# Designing a nanobody against PksA

The target is the HTH-type transcriptional regulator PksA.

Target sequence: MPKIVDAEARRQEVVQAVFRIIAGDGLERASLREVADEAGLAVGSVRHYFSSSDELLIYSFGVVIDRIAARLEAALASVEEAGPETSEQHHAVLNLLGQFLPLDEELAVDACVWMAFRHAARIKPVLAAEAERSHRTVAAIVGRLIMILSPGETDTQQTLVTEAERLLATMDGLCMHALLQPEWMTAEMCSDVLTAHLRSLRGVPAGS

Starting nanobody, numbered sequentially rather than by an antibody scheme: EVQLVESGGGLVQAGGSLRLSCVASGIISSTDIMAWYRQPPGNERDWVATIGEYAAYYADSVKGRFTVSRDNAKNTLYLQMNSLEPEDTATYYCWDLMKKIWGQGTLVTVSS

All structures and outcomes here are computed, not measured, and real binding may differ.

## L97G

Is the L97G variant predicted to bind more strongly than the starting design?

Result: No, it appears to bind far more weakly. The binder's Leu97, in CDR3, rests against the target's Ala140 and Ile141, and with glycine the model finds no reliable pose. Removing the side chain probably strips away an important hydrophobic contact. The starting design stays.

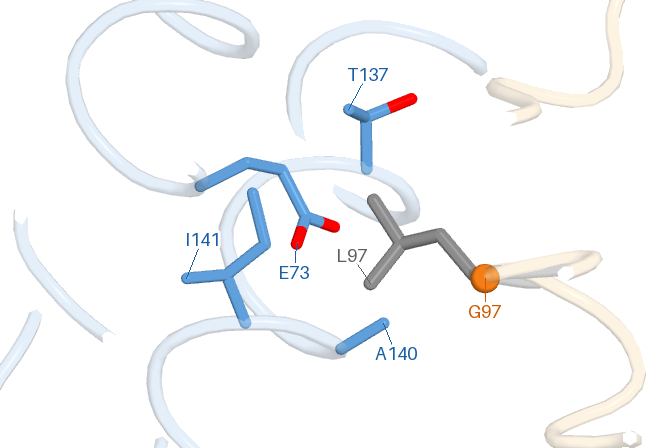
L97G near target Ala140 and Ile141, with the old side chain gray, the new one orange and target residues blue. Each close-up shows one of several predicted models, with close polar atoms joined by dashes; the discussion ignores those that don't recur across predictions.

## T50M

Would T50M alter predicted binding relative to the starting design?

Result: Yes, the modelled binding is weaker. The binder's Thr50, in CDR2, lies against target Ala70, whereas the methionine variant cannot be placed with confidence. The longer side chain may not fit so close to the helix. Threonine stays.

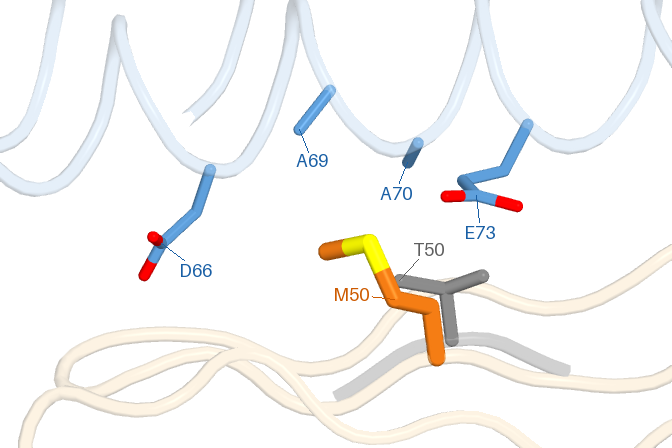
T50M near target Ala69, Ala70 and Glu73.

## Y57F

Does predicted binding rise after Y57F?

Result: Yes, it rises. At this CDR2 position, phenylalanine touches the same target residues as tyrosine: Asp66, Arg67 and Ala70. The contacts therefore do not explain the gain, though dropping a hydroxyl with no evident partner may make the ring easier to bury. Y57F is carried forward.

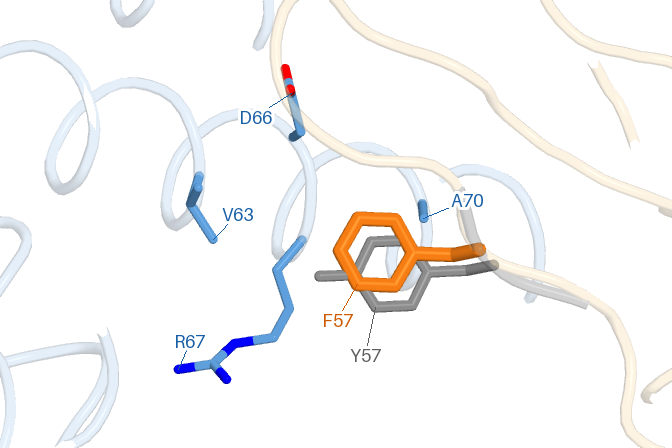
Y57F beside target Asp66, Arg67 and Ala70.

## G52K and K100Q

Is the variant with G52K and K100Q expected to at least match the best design so far?

Result: No, it is predicted to fall far short. The binder's Gly52 (CDR2) only grazes target Asp66, as its Lys100 (CDR3) does target Leu160. With both changed, no dependable pose emerges. Lysine may crowd the space that glycine leaves, but the two effects cannot be separated here. Neither change is kept.

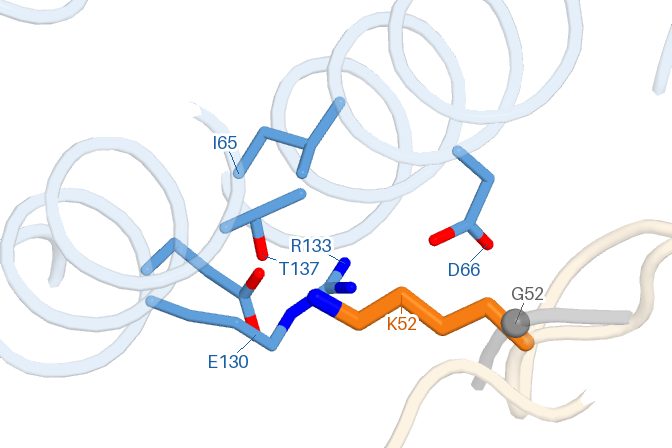
G52K laid onto the earlier design's pose, near target Asp66, Glu130 and Arg133.

## T31E and Y54T

Is the variant with T31E and Y54T predicted to bind more strongly than the best design so far?

Result: No, it appears to bind more weakly. In the binder's CDR1, Glu31 keeps threonine's contact with target Arg133 and adds a salt bridge to Arg136. In CDR2, Thr54 still touches target Tyr59, Gly62 and Val63 and keeps the backbone hydrogen bond to Asp66, but loses tyrosine's packing and hydrogen bond with Glu130.

Nearby contacts shift too, with the binder's Trp47 leaving target Glu73 and its Leu97 trading Ala140 for Glu73. Losing the ring may outweigh the new salt bridge, although neither change is isolated. Both are dropped.

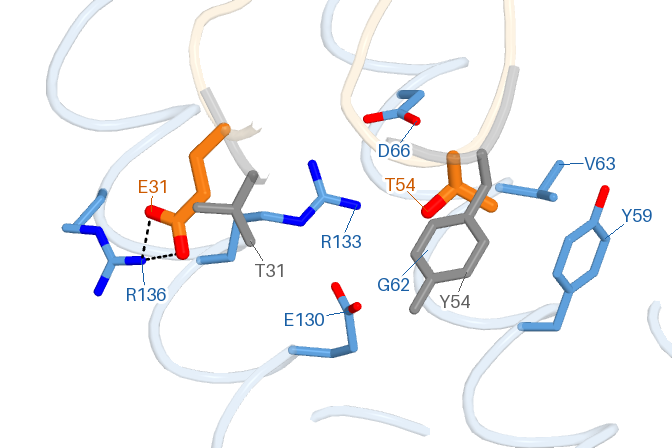
Y54T and T31E with target Tyr59, Asp66, Glu130, Arg133 and Arg136.

## G52R and K100R

Would G52R with K100R change predicted binding relative to the best design so far?

Result: Yes, it is expected to be much weaker. The binder's slight contacts with target Asp66 and Leu160 give way to an uncertain pose. Arginine preserves the charge at position 100 but adds considerable bulk at 52, making the latter the likelier cause. Neither is kept.

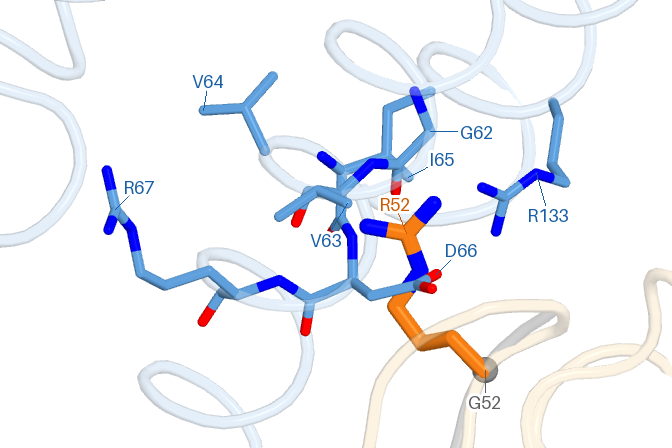
G52R laid onto the earlier design's pose, near target Asp66, Arg67 and Arg133.

## Y54D

Does computed binding rise after Y54D?

Result: No, it falls sharply. The binder's Tyr54 covers target Tyr59, Gly62, Val63 and Glu130 and hydrogen-bonds to Glu130, while the aspartate variant has no convincing placement. Aspartate probably fails to cover this patch and brings negative charge near the target's acidic Asp66 and Glu130. Tyrosine stays.

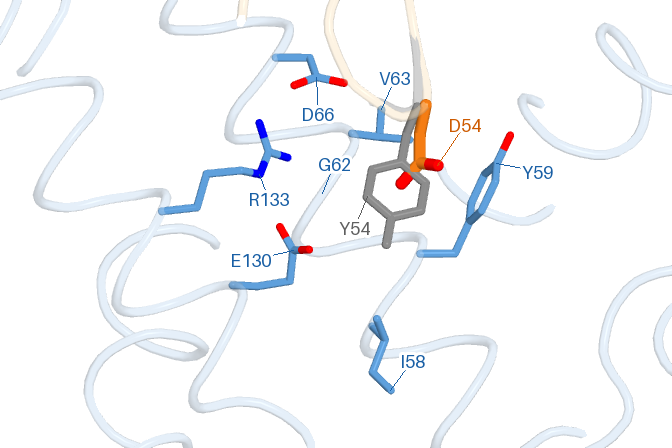
Y54D laid onto the earlier design's pose, among target Tyr59, Val63, Asp66 and Glu130.

## I33F and G52Q

In the prediction, does the variant with I33F and G52Q hold its own against the best design so far?

Result: No, it falls well short. The binder's Ile33, in CDR1, sits against target Ala69 and Thr137, and its Gly52 lies beside Asp66. Enlarging both leaves the model unsure of the pose. Either could crowd the target's helices, and neither is kept.

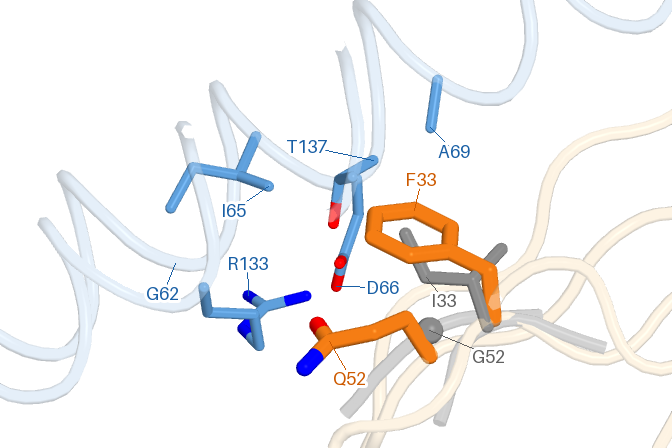
I33F and G52Q laid onto the earlier design's pose, near target Asp66, Ala69 and Thr137.

## F57L and L97M

Is the variant with F57L and L97M predicted to bind more strongly than the best design so far?

Result: No, it appears to bind far more weakly. The binder's Leu57 reaches only target Ala70, giving up the ring's contacts with Asp66 and Arg67. Its Met97 keeps target Ile141 but swaps Ala140 for Thr137. The binder's Ile33 and Trp47 also lose touch with target Thr137 and Glu73, respectively.

Both replacements are hydrophobic, which suggests that shape matters too, though their shares of the loss are unknown. Both are dropped.

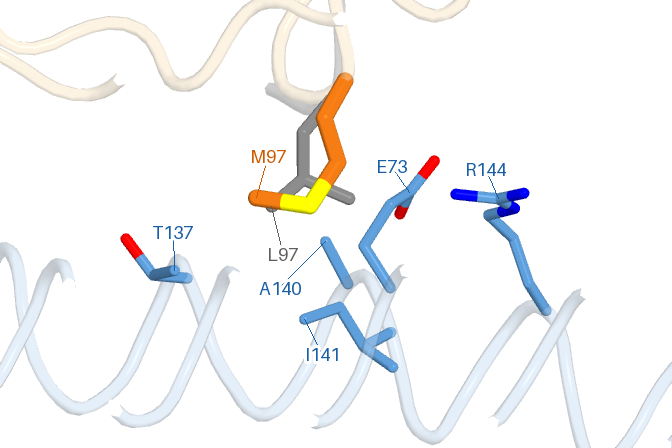
L97M near target Thr137, Ala140 and Ile141.

## I33A and Y54G

Would I33A with Y54G shift predicted binding from that of the best design so far?

Result: Yes, the modelled binding is far weaker. The changes remove the binder's Ile33 side chain, which meets target Ala69 and Thr137, and its Tyr54 ring, which spans Tyr59 to Glu130. No reliable pose remains, plausibly because too much packing surface is lost at once. Neither is kept.

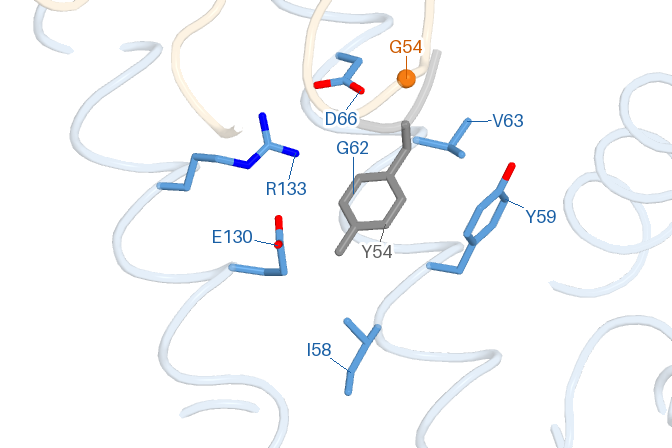
Y54G laid onto the earlier design's pose, near target Tyr59, Val63 and Glu130.

## I33V and T50D

Does expected binding rise after I33V and T50D?

Result: No, it falls steeply. Valine shortens the binder side chain facing target Ala69 and Thr137, while aspartate puts a charge where the binder's Thr50 meets Ala70. The model cannot settle on a pose. A carboxylate between the target's Asp66 and Glu73 seems the harsher change, but it is not tested alone. Both are dropped.

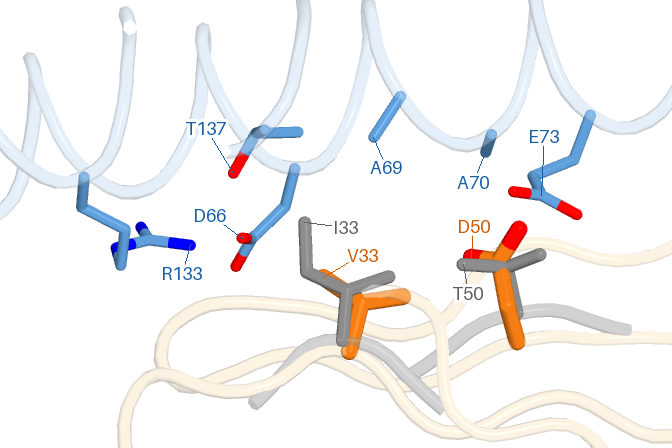
I33V and T50D laid onto the earlier design's pose, near target Ala69, Ala70, Glu73 and Thr137.

## G52R

Is G52R alone predicted to be at least as good as the best design so far?

Result: No, it falls far short in the model. Replacing the binder's Gly52 is enough to lose a trustworthy pose, even though arginine could in principle pair with target Asp66. Lysine, glutamine and arginine all accompany large losses here, suggesting that the loop needs glycine's small size or backbone flexibility. Glycine stays.

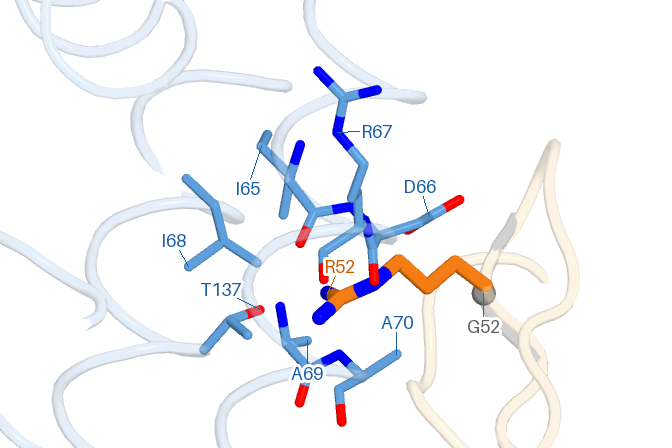
G52R laid onto the earlier design's pose, near target Asp66, Ala69 and Thr137.

## A35Y

Is the A35Y variant predicted to bind more strongly than the best design so far?

Result: No, it appears to bind much more weakly. The binder's Ala35, in CDR1, just brushes target Glu73, and with tyrosine the pose becomes uncertain. A light contact need not mean spare room, and the ring probably does not fit. Alanine stays.

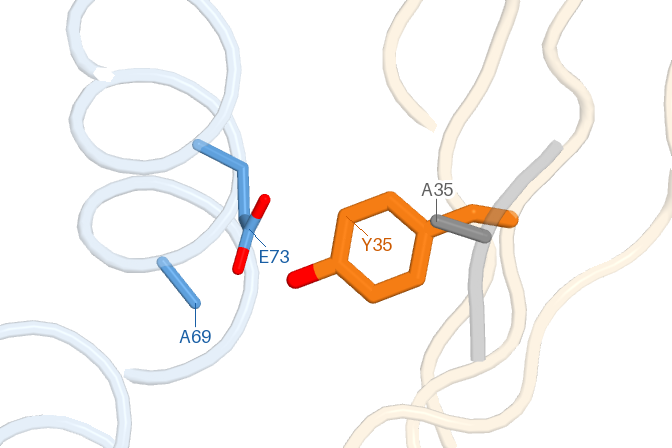
A35Y near target Ala69 and Glu73.

## A55K and L97I

Would A55K with L97I make a difference to predicted binding, compared with the best design so far?

Result: Yes, it is expected to be weaker. The binder's Lys55, in CDR2, keeps the backbone hydrogen bond to target Asp66 and adds contact with Gln12. Its Ile97 keeps target Ile141 but exchanges Ala140 for Glu73. Isoleucine's different branching may suit this patch less well, though lysine could also contribute. Neither is kept.

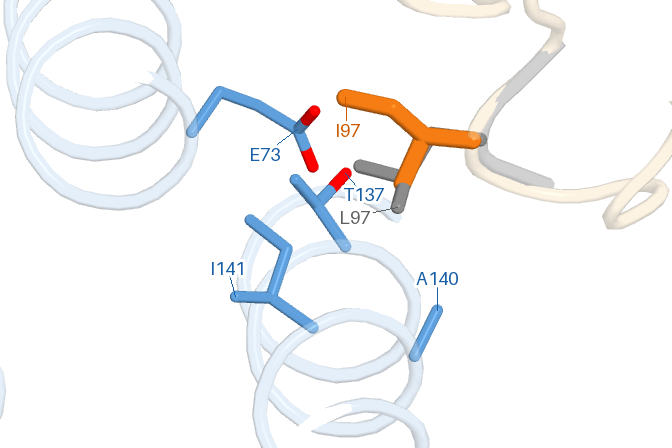
L97I near target Glu73, Ala140 and Ile141.

## T31D and E53R

Does predicted binding rise after T31D and E53R?

Result: Yes, it rises. The binder's Asp31 keeps the contact with target Arg133 and gains a salt bridge to Arg136. In CDR2, Arg53 replaces a glutamate that sat near the like-charged target Glu130 and forms a salt bridge with it, preserving the backbone hydrogen bond to Asp66. The binder's Met98 also picks up target Ala140.

Both changes complement the target's charges, so either or both may be responsible. They are carried forward together.

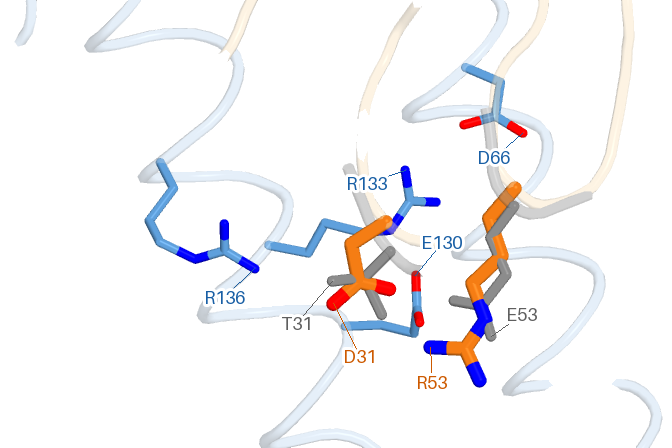
E53R and T31D with target Asp66, Glu130, Arg133 and Arg136.

## R53Y

Is the R53Y variant expected to equal or beat the best design so far?

Result: No, its predicted binding falls short. The binder's Tyr53 keeps the backbone hydrogen bond to target Asp66 but loses the salt bridge to Glu130, and its Ile33 slips off target Ala69. This single change supports the idea that positive charge is useful here. Arginine stays.

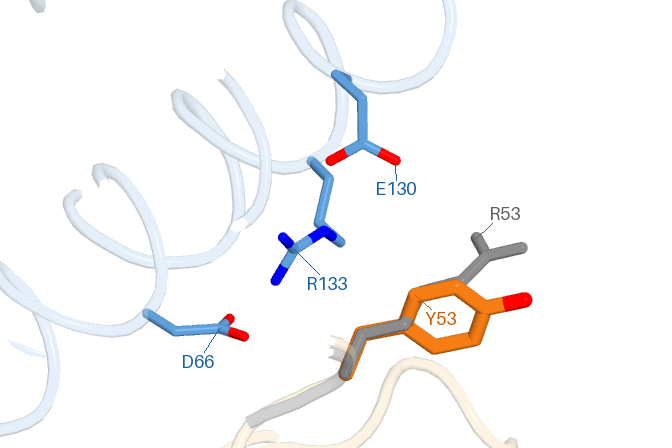
R53Y near target Asp66, Glu130 and Arg133.

## S30D and W95D

Is the variant with S30D and W95D predicted to bind more strongly than the best design so far?

Result: Yes, it appears to bind more strongly. The binder's position 30, in CDR1, makes no lasting target contact before or after. In CDR3, Asp95 gives up tryptophan's hydrogen bond to target Glu73 and sits near that like charge, but forms a salt bridge with Arg144.

Target Arg144 also gains a backbone hydrogen bond with the binder's Asp96 and packing from its Leu97. The binder's Thr50 takes over from its Tyr37 in hydrogen-bonding to the side chain of target Glu73. The network around Arg144 plausibly drives the gain, though an effect of S30D cannot be excluded. Both changes are carried forward.

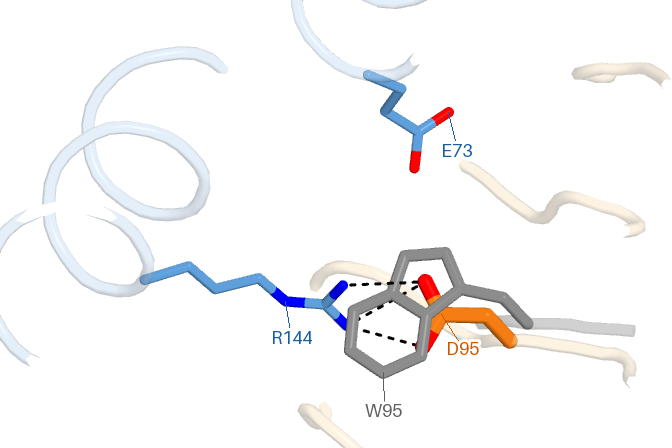
W95D with target Glu73 and Arg144.

## L97Q

Would L97Q leave predicted binding any different from that of the best design so far?

Result: Yes, the modelled binding is weaker. The binder's Gln97 keeps target Ile141 and makes hydrogen bonds with the backbone of Thr137 and, through its own backbone, with Arg144. However, it loses leucine's packing against Ala140 and Arg144, and the hydrogen bond to target Glu73 passes back from the binder's Thr50 to Tyr37. The polar bonds apparently do not repay the lost hydrophobic fit. Leucine stays.

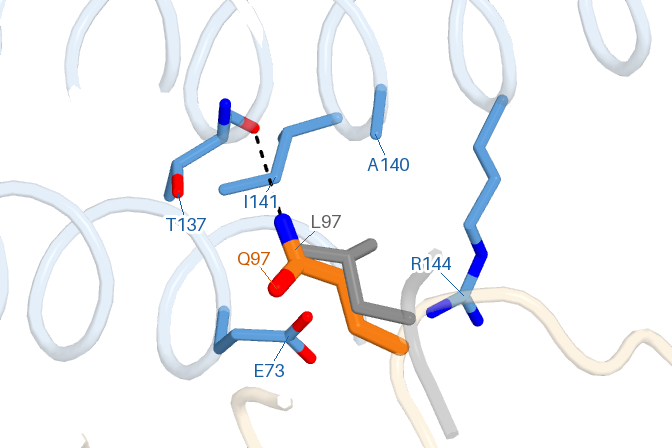
L97Q near target Thr137, Ala140, Ile141 and Arg144.

## The final design

The best design overall carries S30D, T31D, E53R, Y57F and W95D. It is predicted to bind far more strongly than the starting design, with a confidently modelled interface.

Final sequence: EVQLVESGGGLVQAGGSLRLSCVASGIISDDDIMAWYRQPPGNERDWVATIGRYAAFYADSVKGRFTVSRDNAKNTLYLQMNSLEPEDTATYYCDDLMKKIWGQGTLVTVSS

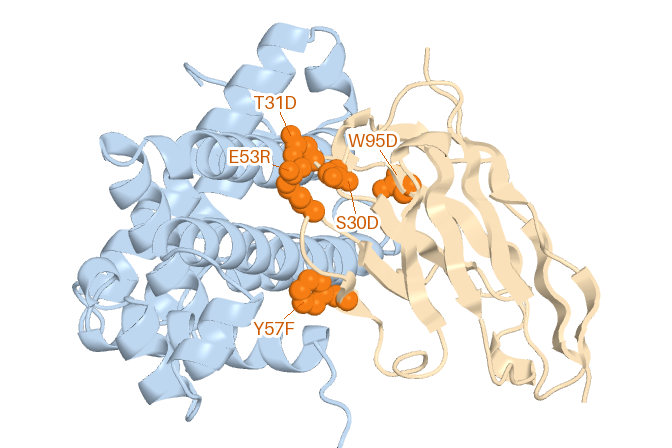
The final complex, with the target pale blue, the binder pale orange and side chains that differ from the start as orange spheres.

## What PksA wants from a binder

The predictions favor well-fitted nonpolar and aromatic side chains against the target's helices. The binder's Tyr54 covers target Tyr59, Gly62 and Glu130, its Phe57 lies over Asp66, Arg67 and Ala70, and its Leu97 meets Ala140, Ile141 and Arg144. Binder residues Ile33, Trp47 and Met98 add packing, while the backbone of its positions 53 to 55 hydrogen-bonds to target Asp66.

Around that packing, the predictions favor complementary charges, with aspartates at binder positions 31 and 95 facing target Arg136 and Arg144, although each is tested only alongside another change. Arginine is preferred at binder position 53, near target Glu130, even though that salt bridge is not evident in the final model.

The models also favor keeping the binder's Ala35, Thr50 and Gly52 small. They argue against bulk at those positions, against losing the rings at 54 and 57, and against replacing Leu97, since every variant that does so is predicted to bind more weakly, even when it gains hydrogen bonds.